# Edits to a minibinder against an Acidobacteriota CHAD domain-containing protein

The target was a CHAD domain-containing protein from an Acidobacteriota bacterium.

Target sequence: MPKQNPPVWEANKSASKNAARKLPGLAVLYFKAGRRLAERRAALEALHQFRLETKRFRYTLELFRSCYGKVLDERLASLWKIQDLLGEINDCVAAQNLLGRKQKSLAQFLQRRIARKKRALTRYWHASFDAAGQERRWSDYLERFARSR

Starting minibinder: HIPTKEETRDILEDQLADAQSLLKMLKGLREEFGGDGVNVKPVENLIPIVKARIASLKAQIAAV

Predicted starting complex, target first:
Amino acid sequence: MPKQNPPVWEANKSASKNAARKLPGLAVLYFKAGRRLAERRAALEALHQFRLETKRFRYTLELFRSCYGKVLDERLASLWKIQDLLGEINDCVAAQNLLGRKQKSLAQFLQRRIARKKRALTRYWHASFDAAGQERRWSDYLERFARSR
Amino acid sequence: HIPTKEETRDILEDQLADAQSLLKMLKGLREEFGGDGVNVKPVENLIPIVKARIASLKAQIAAV
Repeated sequence: MPKQNPPVWEANKSASKNAARKLPGLAVLYFKAGRRLAERRAALEALHQFRLETKRFRYTLELFRSCYGKVLDERLASLWKIQDLLGEINDCVAAQNLLGRKQKSLAQFLQRRIARKKRALTRYWHASFDAAGQERRWSDYLERFARSR
Repeated sequence: HIPTKEETRDILEDQLADAQSLLKMLKGLREEFGGDGVNVKPVENLIPIVKARIASLKAQIAAV
């Protein structure tokens, strides 16, 4: 019996239907998570959870990358920037934990670096990622521009 | 909850990626502040500790 693969067009249409159905809601949830953290001084545990949520959302978008054009690549780059800032914070926290209390000058330096990266994250979030209308542009794009190819 | 083998491997690989990122950051700190009169010896002492953790994580991933 010959192997019955769906035509490439039908497989892409099936993947694009899933993308258009699932991804807009995930984007809305991601924006809600980021707003909670960007509006208040976030505890390090909350920043760690947001880092995991950023990775999960980015990975999910990458699974459907073939369904979208260059605008998705630009959106993935904005998530990578958030992920980089959160990763630098995470690395500083991990270094502080390993250094312990005896290394006061290095711990203080790492705390200043954490504070700088938190401010950079808040600025990027407010001024760029969650600028006016961005949530709607994300959700509309993900719903309307999944291609069946 | 007892994670599956796949979940265990995913957790370990995320921890490995984090440890590798931390190692890169520690090497950068050594370079950035070695010339500023900051005592970077404690950072230098952490580097082999993080390398050992990386090796341990690789061994644990291989055992899954």

All structures and binding outcomes below are computational predictions, untested by experiment.

## 1. Mutant D18N/M25I/L29A/P42D

In the starting design, the first running best, helix 1 residue D18 formed salt bridges with target R51 and K55, while M25 lay against target D91 and L29 against target F109. P42, in helix 2, touched target Q103 and L106. With all four replaced, predicted affinity decreased, and the edits were dropped. No reliable bound structure emerged. Losing a complementary charge and shortening a hydrophobic side chain were plausible costs, but the edits could not be separated.

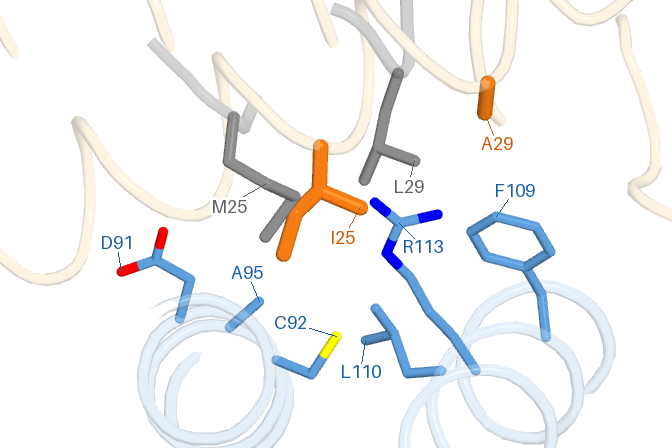
Binder edits M25I and L29A near target D91, C92, F109 and R113, with old side chains in gray, new ones in orange and target residues in blue. Only one of the repeated predictions is pictured each time, with dashes for its possible hydrogen bonds; a bond that most other predictions lack is treated as absent in the text.

## 2. Mutant L22V/M25T/L26W/P42K

Binder L22, in helix 1, rested on target D91, A94 and A95, and nearby L26 grazed A95. M25 and P42 met target D91 and the Q103/L106 patch, respectively. This mutant was expected to be a much weaker binder and was discarded. Its placement was uncertain, although valine and threonine may have been too short to replace the original packing.

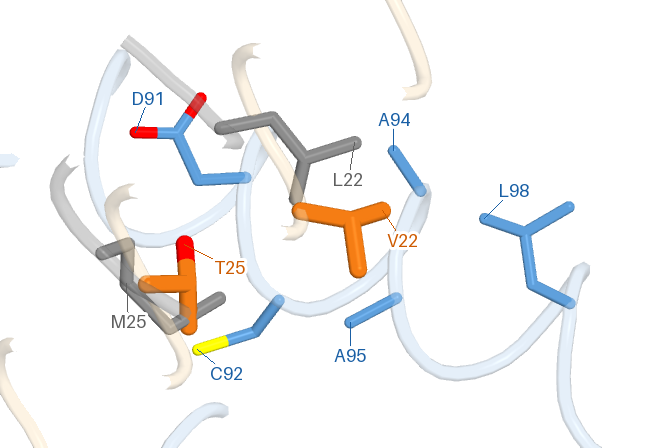
Binder edits L22V and M25T beside target D91, C92, A94, A95 and L98.

## 3. Mutant L22V/L29N/E32R/F33Y

Besides L22 on target D91, A94 and A95, these edits affected the far end of helix 1, where L29 and F33 leaned on target F109 and E32 brushed target R113. The combination was computed to be strongly unfavorable, so the starting design remained the running best. The complex could not be modelled with confidence. Polar groups beside an aromatic ring, or a positive charge facing the target's arginine, could have contributed.

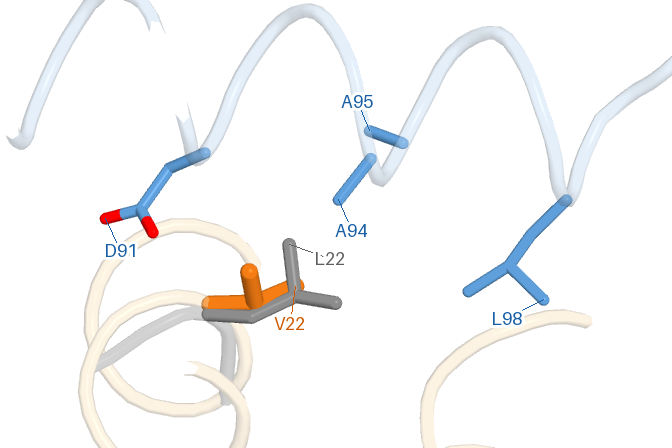
Binder edit L22V, overlaid on the earlier design's pose, with target D91, A94, A95 and L98.

## 4. Mutant D14M/D18A/M25A/F33M

Along helix 1, D14 paired with target K55, D18 with target R51 and K55, M25 touched target D91, and F33 contacted target F109. Together the edits were predicted to destabilize the complex and were not kept. No dependable pose was obtained. Removing both aspartates presumably left the target's basic patch without partners, though no single edit could be blamed.

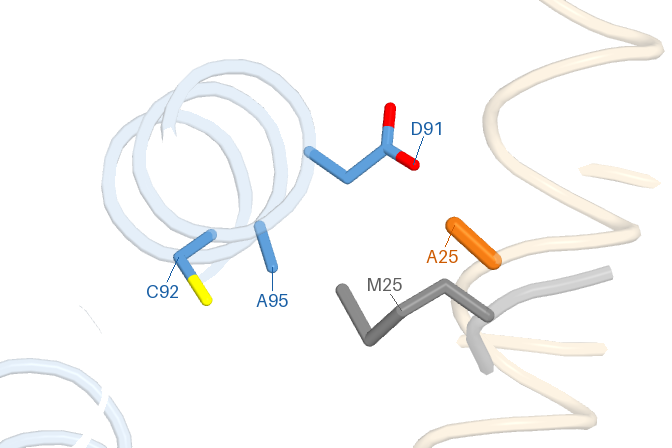
Binder edit M25A next to target D91, C92 and A95.

## 5. Mutant M25Q/L29K/F33Q/V38F

Binder M25 had contacted target D91, L29 and F33 had shared target F109, and V38 in helix 2 had only just reached target L106. Predicted affinity decreased sharply, leaving the running best unchanged. The binding mode was unresolved. The helix 1 edits all exchanged nonpolar side chains for polar or charged ones, which probably eroded its hydrophobic face.

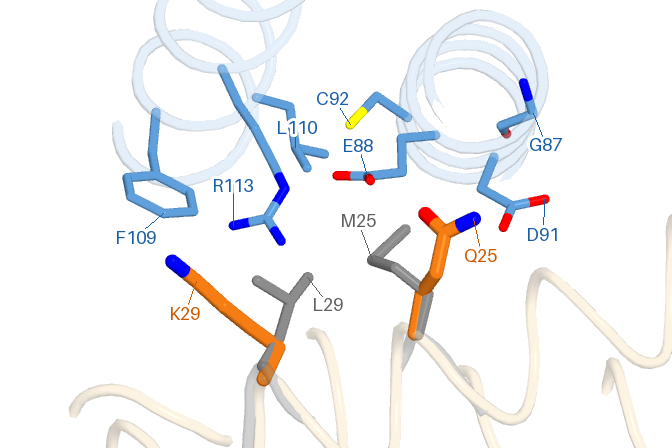
Binder edits M25Q and L29K, overlaid on the earlier design's pose, near target D91, C92, F109 and R113.

## 6. Mutant S21Y/L22Y/E32T/F33Y

Binder S21 hydrogen-bonded to target D91, beside the contact of L22 with target D91, A94 and A95. E32 skimmed target R113, and F33 sat against target F109. The mutant was expected to be a far weaker binder and was set aside. With no credible pose to inspect, crowding of the target helix by adjacent tyrosines remained only a possibility.

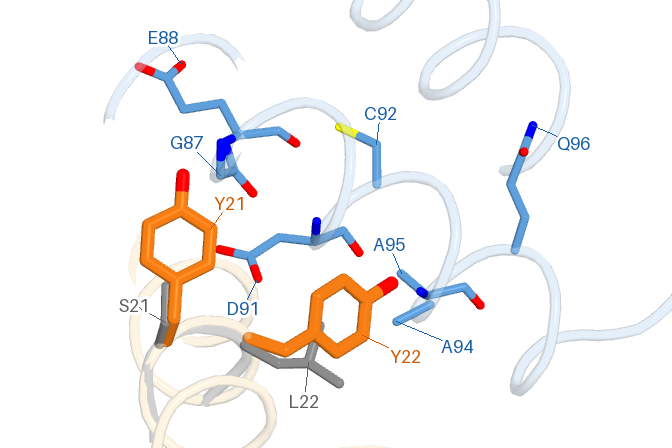
Binder edits L22Y and S21Y, overlaid on the earlier design's pose, with target E88, D91, A94 and A95.

## 7. Mutant D14N/D18M/L26P/L29M

The binder's D14 and D18 had engaged the basic patch of target R51 and K55, L26 had lightly touched target A95, and L29 had met target F109. These edits were predicted to destabilize the complex severely and were rejected. No bound arrangement could be trusted. Besides the loss of charge, proline may have distorted helix 1, since it cannot donate a backbone hydrogen bond.

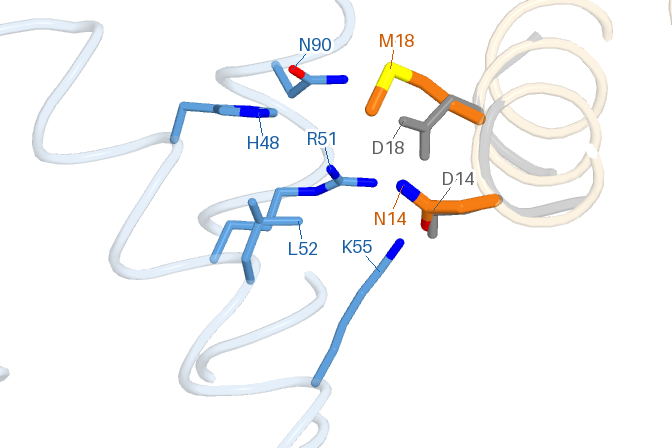
Binder edits D18M and D14N, overlaid on the earlier design's pose, facing target H48, R51, K55 and N90.

## 8. Mutant F33M

F33, at the end of binder helix 1, had lain against target F109. Replacing it alone with methionine greatly increased predicted affinity, and this mutant became the running best.

M33 reached both target L106 and F109. Binder L29 also gained contact with target L106, V38 with target F109, and M25 with target R113. Meanwhile, D18 lost its salt bridge to target K55, and L46 its contact with target L99. A flexible, nonpolar side chain probably fitted this hydrophobic patch better than a rigid ring, letting its neighbors settle. The same edit had appeared in mutant 4, where the accompanying changes apparently outweighed it.

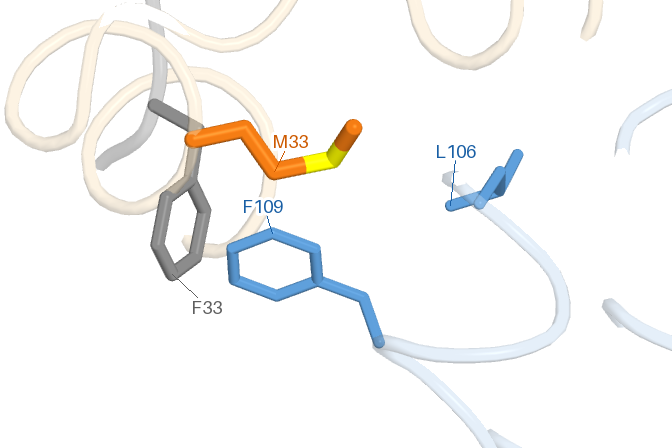
Binder edit F33M beside target L106 and F109.

## 9. Mutant D18N/E32D/V38L/I49E

In the running best, D18 formed a salt bridge with target R51, E32 and V38 both touched target F109, and I49 in helix 2 grazed target L98. The set was computed to be highly unfavorable and was not carried forward.

N18 made only a hydrogen bond to target R51, and E49 had no persistent target contact. D32 and L38 stayed on target F109, with D32 adding a salt bridge to target R113. Elsewhere, L46 regained target L99, but L22 lost target A95 and M25 lost target R113. Neutralizing position 18 and placing a charge near the target's L98 may have cost more than the new contacts returned.

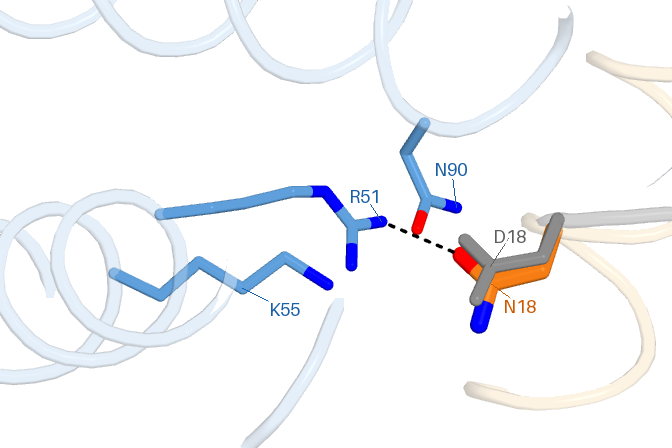
Binder edit D18N with target R51, K55 and N90.

## 10. Mutant A17E/V38K/P42I/S56D

Neither A17 in helix 1 nor S56 in helix 2 had a lasting target contact. V38 touched target F109, and P42 lay on target Q103 and L106. This mutant was expected to be a stronger binder and became the running best, carrying all four edits along with F33M.

I42 kept the contacts with target Q103 and L106, E17 faintly touched target K55, and K38 and D56 made no stable contact. Binder N39 now rested against target S105 and hydrogen-bonded to it and to the backbone of target L106. M25 lost target R113, L29 lost target L106, and E32 left target F109. Replacing proline may have helped the start of helix 2 seat N39, and E17 may have complemented the basic patch, but no edit was isolated.

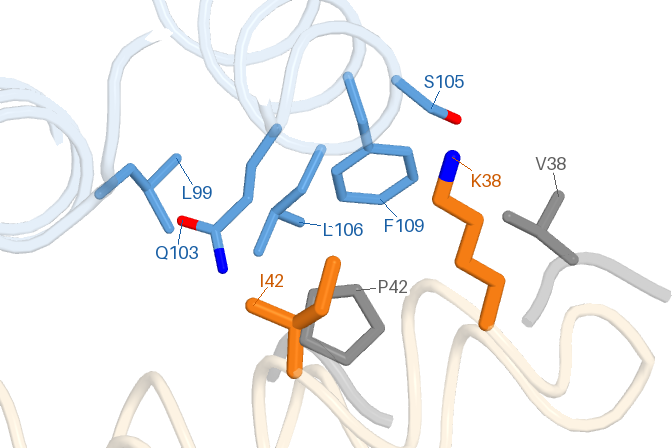
Binder edits P42I and V38K near target L99, Q103, S105, L106 and F109.

## 11. Mutant L22K

Binder L22 still covered target D91, A94 and A95. With lysine there, predicted affinity decreased steeply, and leucine was retained. The model gave no convincing complex. Although target D91 offered an opposite charge, burying lysine against the target's alanines was probably too costly.

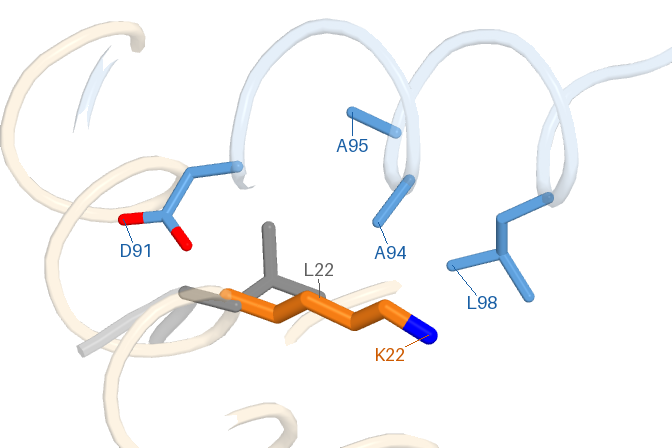
Binder edit L22K facing target D91, A94, A95 and L98.

## 12. Mutant L22Q

The same leucine, seated on target D91, A94 and A95, was changed to glutamine. The edit was predicted to destabilize the complex greatly and was dropped. Q22 only skimmed those residues and target L98. Binder M25 lost a contact it had with target C92, while E32 gained a salt bridge to target R116. Even an uncharged polar group seemed a poor match for this largely nonpolar surface.

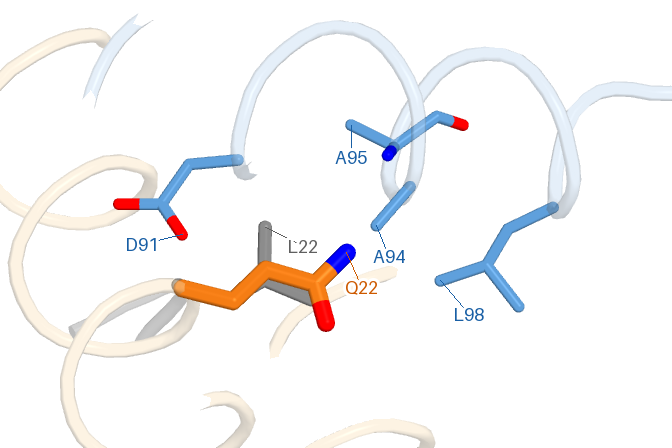
Binder edit L22Q against target D91, A94, A95 and L98.

## 13. Mutant E32Y

In the running best, binder E32 formed a salt bridge with target R113. Its replacement by tyrosine was computed to be unfavorable, so glutamate stayed. Y32 made only glancing contact with target F109, which likely failed to compensate for the lost charge pair.

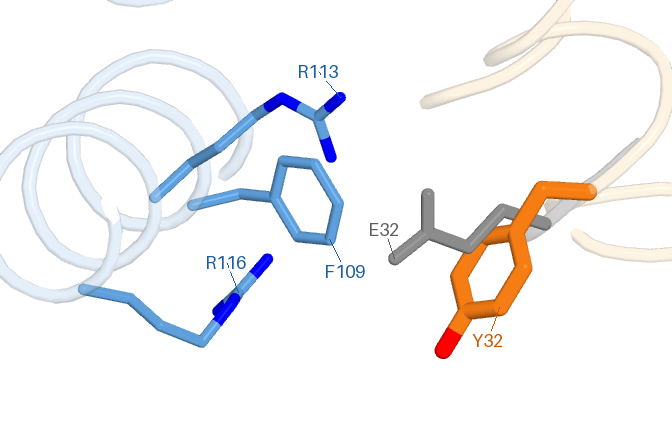
Binder edit E32Y with target F109, R113 and R116.

## 14. Mutant L22F/L26M/E32D/L46A

Binder L22 sat on target D91, A94 and A95, L26 brushed A95, and E32 paired with target R113. L46, in helix 2, covered target L98 and L99. The mutant was expected to be a much weaker binder and was discarded.

F22 kept the leucine's contacts and added target L98, M26 reached target L99, and D32 held the salt bridge while touching target F109. A46 retained only target L98. Binder L29 gained target L110 and I42 gained target L99, but M25 lost target C92, and N39 lost its packing on target S105 and its hydrogen bond to the target L106 backbone. The contacts alone did not explain so large a decline; added bulk at position 22 and a gap at 46 may have shifted the helices.

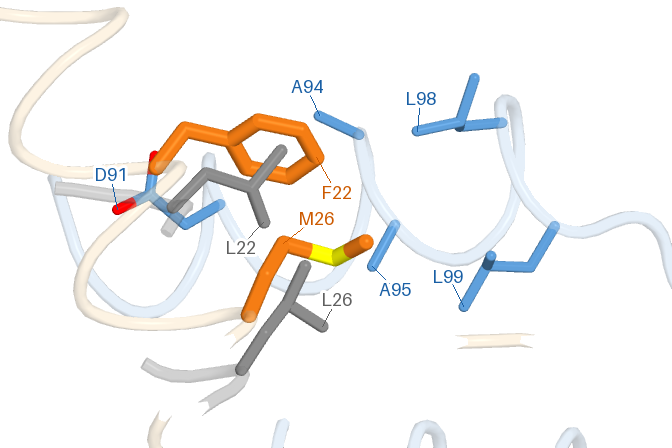
Binder edits L22F and L26M near target D91, A94, A95, L98 and L99.

## 15. Mutant L22N

Asparagine, similar in shape to leucine but polar, replaced binder L22 over target D91, A94 and A95. Predicted affinity decreased substantially, and the running best stood. N22 made only marginal contact with these residues, and binder M25 lost target C92. Together with the lysine and glutamine mutants, this suggested that the site depended on nonpolar character.

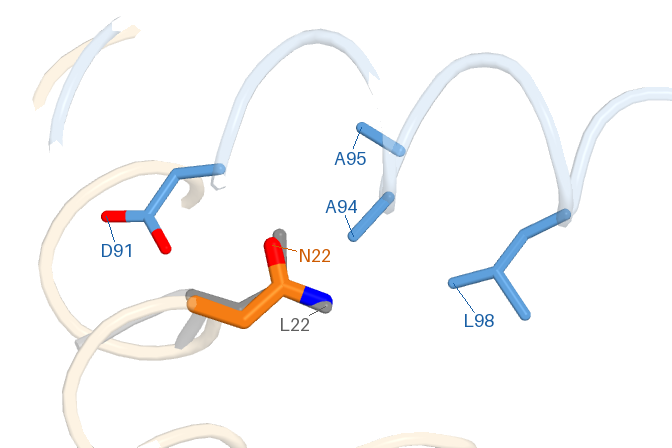
Binder edit L22N beside target D91, A94, A95 and L98.

## 16. Mutant S21D/L29A/M33R/L46R

Binder S21 hydrogen-bonded to target D91, L29 and M33 lay against target F109, and L46 rested on target L98 and L99. The combination was computed to be strongly unfavorable and was not adopted. No well-defined pose resulted. An aspartate facing the target's aspartate, and arginines facing its hydrophobic patches, were all plausible causes.

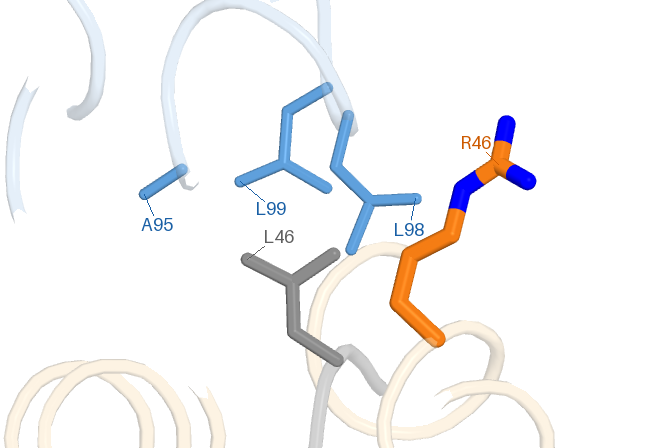
Binder edit L46R with target A95, L98 and L99.

## Final design and the target's preferences

The best design overall was mutant 10, which differed from the start by A17E, F33M, V38K, P42I and S56D. It was expected to be a much stronger binder than the starting design, and its interface was predicted with confidence.

Final sequence: HIPTKEETRDILEDQLEDAQSLLKMLKGLREEMGGDGKNVKIVENLIPIVKARIADLKAQIAAV

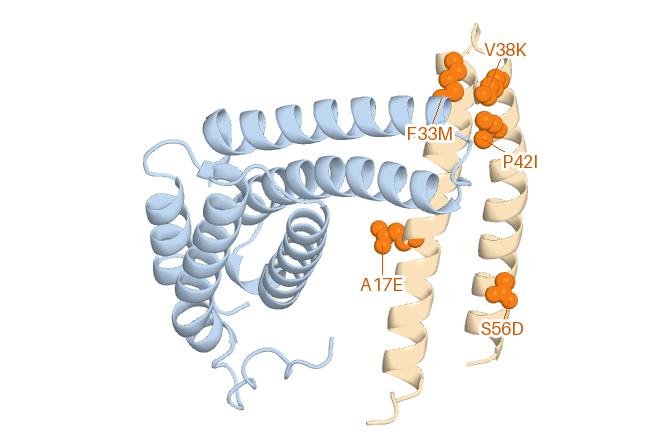
The final complex, with the target in pale blue, the binder in pale orange and side chains that differ from the start as orange spheres.

The predictions favored a hydrophobic binding face flanked by acidic residues. On helix 1, leucine was preferred at position 22, over target D91, A94 and A95. Polar replacements were strongly disfavored on their own, whereas valine, phenylalanine and tyrosine fared poorly only in combinations that left their individual effects unknown. M25 lay on target D91 and C92, and L29 and M33 on target F109. Methionine in place of phenylalanine at 33 was the only isolated predicted gain.

At the edges, the models favored acidic side chains: D14 and D18 toward target K55, D18 also toward target R51, and E32 toward target R113. Only position 32 was tested alone. The small hydroxyl side chain of S21 hydrogen-bonded to target D91. On helix 2, polar N39 engaged target S105 and the L106 backbone, while nonpolar I42 and V43 covered target L106 and L46 covered target L98 and L99.

The predictions argued against polar or charged residues at position 22 and against trading the glutamate at 32 for tyrosine. On the weaker evidence of combined edits, they also disfavored neutralizing D14 or D18, shrinking or charging positions 25, 29 and 46, and placing proline within helix 1.